The binder covers a patch of a Vibrionaceae anti-anti-sigma factor made up of several strands, an adjoining helical surface and the acidic C-terminal tail. It is an antibody Fv, and its heavy- and light-chain residues carry the prefixes H: and L:, numbered sequentially along each chain. Residues without a prefix belong to the target. All structures and outcomes here are computed predictions, plausible but unverified by experiment.

Target sequence: MDCLLGESLEISTVMDAKIQYAEWLKQSSLLRVNASQVSKVDTAGVQLLASLFVSAKQLNVAIELSESSAVLTEAFVTLGLTSVFNDETDG

Starting design: VH: EVQLVESGGGLVKPGGSLKLSCTASGFSFYTKGMSWVRQTPEKRLEWVAFIRYDGSKTYYPDTVKGRFTISRDNAENTLYLQMSSLKSEDTAIYYCARNKLRSFEYWGLGTTLTVSS VL: DIQMTQSPSSLSASLGGRVTITCKASQDVNRYLAWYQHKPGKGPRLLIHYTDYPEPGIPSRFSGSGSGRDYSFSISNLEPEDVATYYCLQGQSGYSFGAGTKLELK

The two are predicted to dock like this:
Amino acid sequence: MDCLLGESLEISTVMDAKIQYAEWLKQSSLLRVNASQVSKVDTAGVQLLASLFVSAKQLNVAIELSESSAVLTEAFVTLGLTSVFNDETDG
Amino acid sequence: EVQLVESGGGLVKPGGSLKLSCTASGFSFYTKGMSWVRQTPEKRLEWVAFIRYDGSKTYYPDTVKGRFTISRDNAENTLYLQMSSLKSEDTAIYYCARNKLRSFEYWGLGTTLTVSS
Amino acid sequence: DIQMTQSPSSLSASLGGRVTITCKASQDVNRYLAWYQHKPGKGPRLLIHYTDYPEPGIPSRFSGSGSGRDYSFSISNLEPEDVATYYCLQGQSGYSFGAGTKLELK
């Protein structure tokens, strides 16, 4: 399932995003989250996206960040969330 | 465009050492886990090392554990494989690879190690 | 350690035909199963990951399926560019490749 994010991950979009992320988590397919269009972020938007990834892993829903943007990548690194968005083998 | 360029391969005698390098470009290297994967002369593919995006964790199969050390320099966008106590069965083409969702998404062209008397 | 048994070791098929390659894991790999194409002088190319998700730009004639321990990969409408060796990979526990399948055209 291809999940294209809009250009804004900010407090103004968090409520609509929360509803959408809840619907995505009901799927039994891989969530391929594409953040290539994300150009505006704040802490609330990035943390909600992080909560999607955490929830997917807890529910055994496979999820990946198929593409990112420079803005989003810098934000999640600054917030210490890099491990949330990577699906690397931890041994 | 993602690019991975391996270098440092060559001919080494058994018991010798060699260090491989891989230069990455076209992506935020410091956010991605990286691996070394080799192809033997019999055309088998074998994973040989993994390193976490920040260098804090490394993993190896038993075949190379204790002899190979993966490392990274995120400031230089470079991945390394230090190999020691080399054996003839280590003869292979060594590929640098970027990890994604428990797989290897992008690969270099490889660098060849030959371990021979 | 998870062992991957890939079959067949080699294939010969006609242009426009269909081939199927299988991989069986020694234990459940929970759909963390990928398929690679490898041509001499190049790095391996990821075709399909997570059982049946094609990578961007991969033609629809490449497909995967399976669950648990049993996985399949098919190429329909074979083209000359499909001559290669194909490998499966499990990523559930460590990383293990199948032995490969060499595909040739008749």

Each mutant is built on the best design so far, called the reference, and compared with it.

The first mutant is L:Y32W + L:Y53H. L:Tyr32 grazes Ala62, while L:Tyr53 rests against Leu30 and Arg32 and hydrogen-bonds to the Leu30 backbone. The pair is expected to lower affinity and is dropped. The tryptophan settles on Ala62, but the histidine only leans on Leu30, and L:His49 loses its hydrogen bond to Glu64. Neither change can be blamed alone.

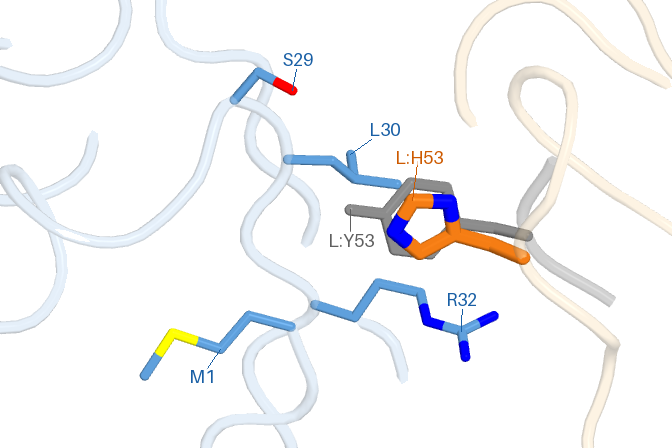
L:Y53H near Leu30 and Arg32, with the old side chain gray, the new one orange and target residues blue. Dashes in these pictures mark polar contacts in a single prediction; the text follows the consensus of the predictions, so the two can differ.

In H:Y53T + H:L101K, the outgoing tyrosine lies against Thr82 and Ser83, and the leucine against Leu30 and Glu64. Predicted binding worsens greatly. The complex cannot be modelled reliably, so there are no new contacts to read, though a charge beside hydrophobic Leu30 may be costly.

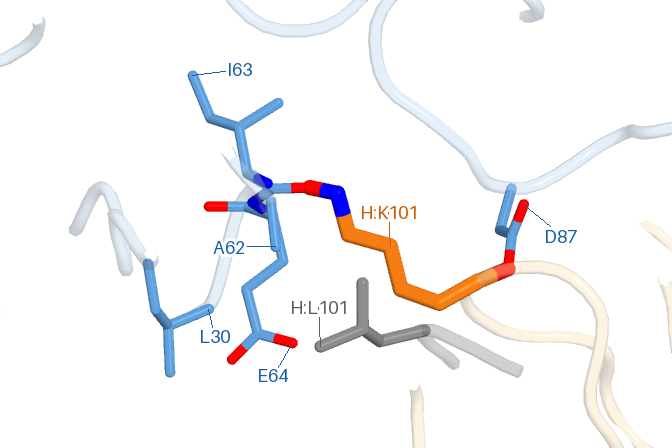
H:L101K with Leu30, Ala62 and Glu64.

L:Y32S removes the ring that brushes Ala62. It leaves modelled binding about unchanged, and the reference stands. Serine makes no lasting contact with the target, suggesting that the tyrosine contributes little.

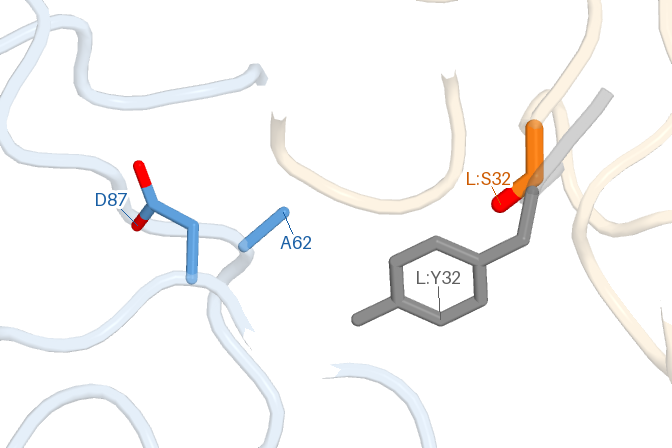
L:Y32S with Ala62 and Asp87.

H:Thr31 sits against Thr82 and hydrogen-bonds through its backbone to Asn86. If the binder undergoes H:T31Y, the complex is predicted to form less readily. The ring reaches Thr73 and Phe76, but both original contacts disappear. A compact side chain probably fits better against this helical surface.

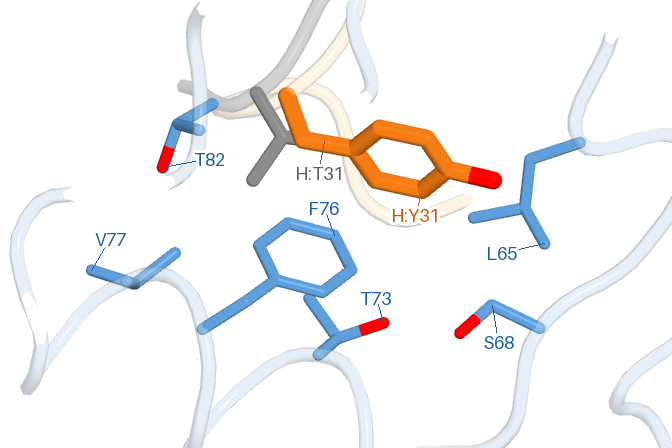
H:T31Y with Thr73, Phe76 and Thr82.

H:K32F replaces a lysine in slight contact with Asn86. Here predicted binding gets better, and this mutant becomes the reference. Phenylalanine touches Asn86 just as lightly, and L:Tyr95 loses a hydrogen bond to Thr89, so the contacts do not explain the gain. Removing a positive charge with no salt-bridge partner on the target may help.

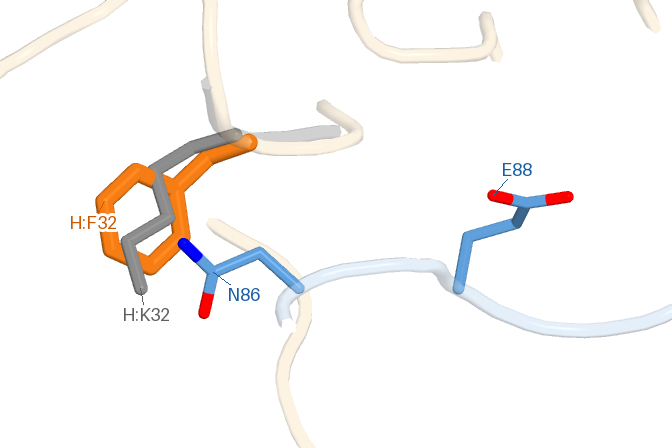
H:K32F with Asn86 and Glu88.

H:F32G + L:Y53S removes two rings, one skimming Asn86, the other lying on Leu30 and Arg32 and hydrogen-bonding to the backbones of Met1 and Leu30. Once the changes are made, the computed interaction is roughly preserved, and the reference stays. Glycine grazes Glu88, serine grazes Leu30 and Arg32, and H:Leu101 gains contact with Asp87. Neither ring seems essential.

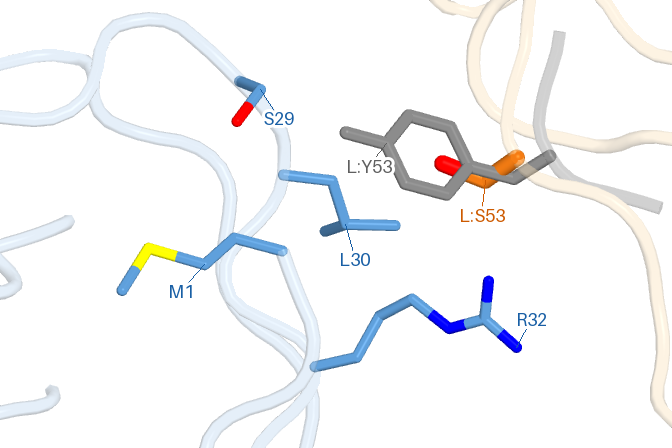
L:Y53S with Met1, Leu30 and Arg32.

H:Y59L + L:Y50A replaces one tyrosine against Asp90 and Gly91 and another against Leu30 and Ala62. The pair is expected to lower affinity. Leucine shifts to Thr89, alanine hardly reaches Leu30, and H:Leu101 also loses Leu30. At least one of these broad rings probably supplies useful surface coverage.

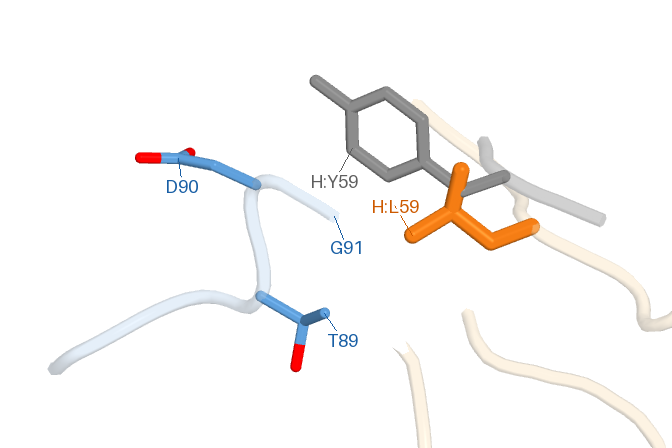
H:Y59L with Thr89, Asp90 and Gly91.

Next comes H:G33N + L:E55K, at two positions with no stable target contact. Predicted binding improves, and both changes are carried forward. Asparagine lightly meets Asn86, Asp87 and Glu88, while lysine stays unengaged. H:Tyr53, H:Lys100 and H:Arg102 gain hydrogen bonds to the backbones of Ser83, Leu65 and Glu88, respectively. Better-seated loops or a charge better suited to this acidic surface could be responsible.

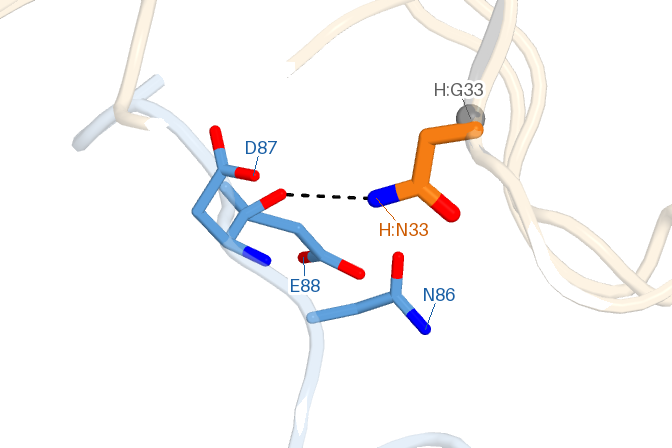
H:G33N with Asn86, Asp87 and Glu88.

H:S28I + L:G91D alters a serine at the edge of Thr73 and a glycine whose backbone hydrogen-bonds to Thr89. The pair weakens modelled binding. Isoleucine fits against Thr73 and the backbone bond survives, so the contacts offer no clear cause. The new aspartate may be repelled by the acidic tail.

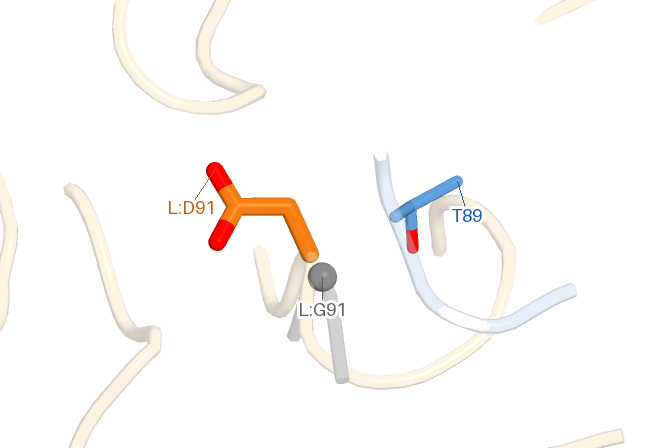
L:G91D with Thr89.

L:Tyr53 touches Leu30 and Arg32 and bonds to the Leu30 backbone, while L:Gln92 hydrogen-bonds to Thr89 and Asp90. With L:Y53H + L:Q92E, the complex is predicted to form about as readily, and the reference is retained. Histidine still leans on Leu30, and glutamate only brushes Thr89. The lost hydrogen bonds may be worth little because water can replace them.

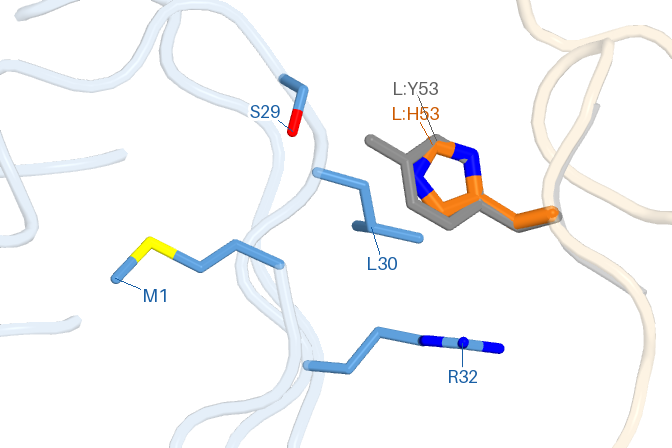
L:Y53H with Ser29, Leu30 and Arg32.

L:N30G removes a side chain with no persistent target contact. Computed binding stays about where it was, and the change is not kept. Glycine makes no lasting contact either, and the heavy-chain contacts gained and lost elsewhere appear to balance.

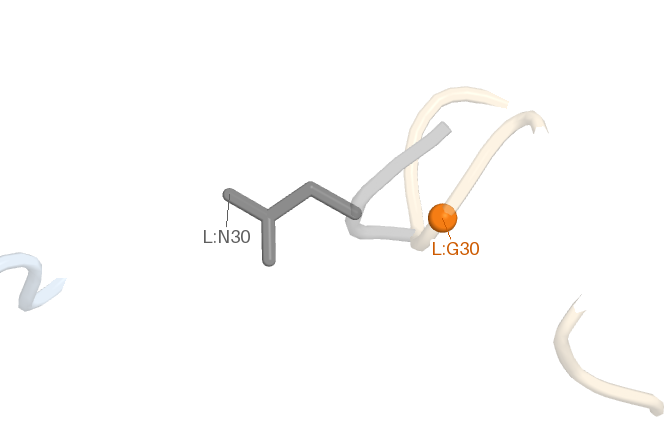
L:N30G, with no target residue near enough to draw.

H:S28P + L:Y32W changes residues that only skim Thr73 and Ala62, respectively. Once it is made, the predicted interaction is strengthened, giving a new reference. Proline now rests on Thr73 and tryptophan on Ala62, while H:Lys100 settles against Glu64. Closer packing at both sites may help. The same tryptophan appeared in the unfavorable first mutant, so its partner change or background evidently matters.

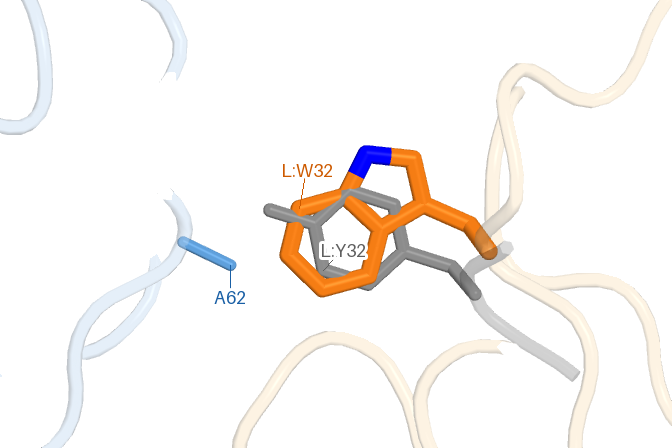
L:Y32W with Ala62.

In H:F50L + H:K100W, the original phenylalanine lies against Thr89, and the lysine forms a salt bridge with Glu64 and a hydrogen bond to the Leu65 backbone. The pair is expected to lower affinity sharply. Leucine loses hold of the target. Tryptophan touches Glu64 and Leu65 and hydrogen-bonds to Glu64, but cannot pair with its charge. Losing the salt bridge is a likely cost, though the lost phenylalanine may contribute.

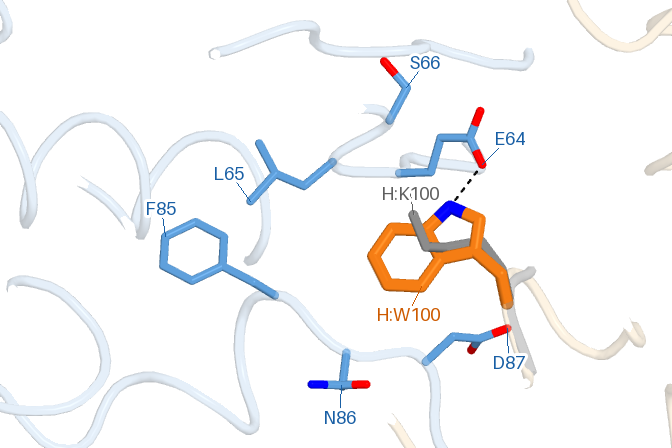
H:K100W with Glu64, Leu65 and Ser66.

H:Y53S + L:Y53F removes heavy-chain packing against Thr82 and Ser83, a hydrogen bond to the Ser83 backbone, and the hydroxyl of a light-chain tyrosine that bonds to Ser28 and Ser29 and touches Leu30. This leaves predicted binding about unchanged, and the reference stands. Serine grazes Thr82 and Asn86, while phenylalanine covers Ser29 and Leu30. Tolerance of serine here suggests that H:L101K was the costlier half of the second mutant.

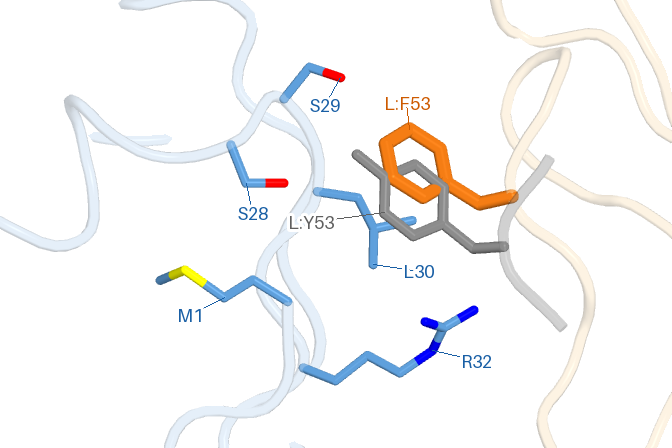
L:Y53F with Ser28, Ser29 and Leu30.

H:T31W + H:K100L replaces the threonine at Thr82 and Asn86 and the lysine at Glu64 and Leu65. With these changes, the complex is predicted to form far less readily. Tryptophan keeps the Asn86 bond and spreads over Leu65, Phe76, Thr82 and Phe85, whereas leucine merely touches Glu64. The added hydrophobic contact apparently cannot replace the lysine's polar bonds, and the bulky ring may itself fit poorly.

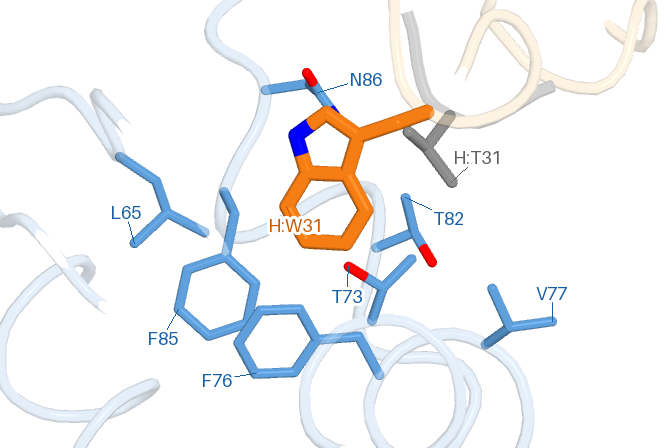
H:T31W with Leu65, Phe76, Thr82 and Phe85.

H:F32R + L:Y95L exchanges a phenylalanine that brushes Asn86 and a tyrosine now without stable target contact. Modelled binding gets much worse. Arginine also just brushes Asn86 and leucine stays unengaged, but H:Thr31 loses Thr82 and L:His49 loses its hydrogen bond to Arg32. The result fits the earlier hint that positive charge is unwelcome at H:32, although L:Tyr95 could have a structural role.

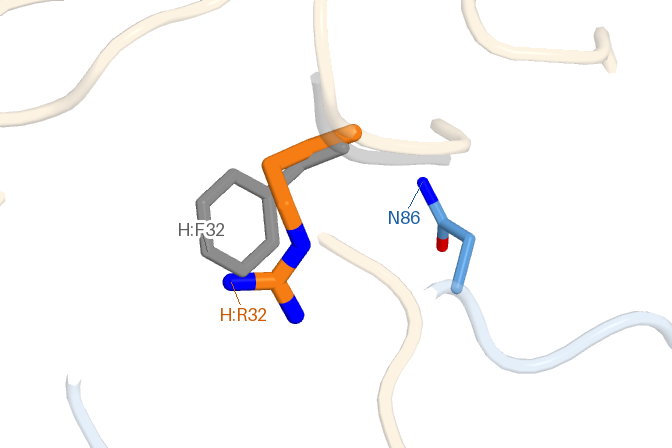
H:F32R with Asn86.

The best design overall carries H:S28P + H:K32F + H:G33N + L:Y32W + L:E55K. It is predicted to bind far better than the starting design, with a confidently modelled interface.

Final design: VH: EVQLVESGGGLVKPGGSLKLSCTASGFPFYTFNMSWVRQTPEKRLEWVAFIRYDGSKTYYPDTVKGRFTISRDNAENTLYLQMSSLKSEDTAIYYCARNKLRSFEYWGLGTTLTVSS VL: DIQMTQSPSSLSASLGGRVTITCKASQDVNRWLAWYQHKPGKGPRLLIHYTDYPKPGIPSRFSGSGSGRDYSFSISNLEPEDVATYYCLQGQSGYSFGAGTKLELK

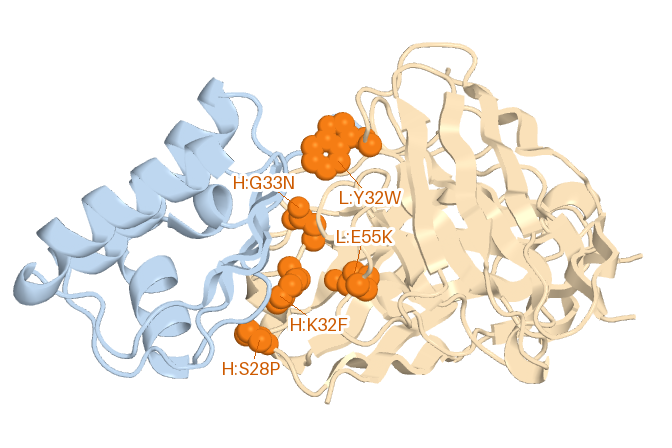
The final complex, with the target pale blue, the binder pale orange and side chains that differ from the start as orange spheres.

The predictions favor a binder anchored on the strands, with lysine at H:100 pairing with Glu64 and the Leu65 backbone, and hydrophobic leucine at H:101 beside Leu30. Around them, they favor aromatic side chains at L:50 and L:32 near Ala62, and at H:50 and H:59 along the tail. The helical surface suits compact residues, threonine at H:31 and proline at H:28. Asparagine at H:33 and lysine at L:55 are favored together. Most of these preferences are inferred from paired changes.

H:53, L:53 and L:30 appear more forgiving. The predictions argue against positive charge at H:32 or H:101, large rings at H:31, an acid at L:91 beside the acidic tail, and trading the H:100 salt bridge for hydrophobic contact.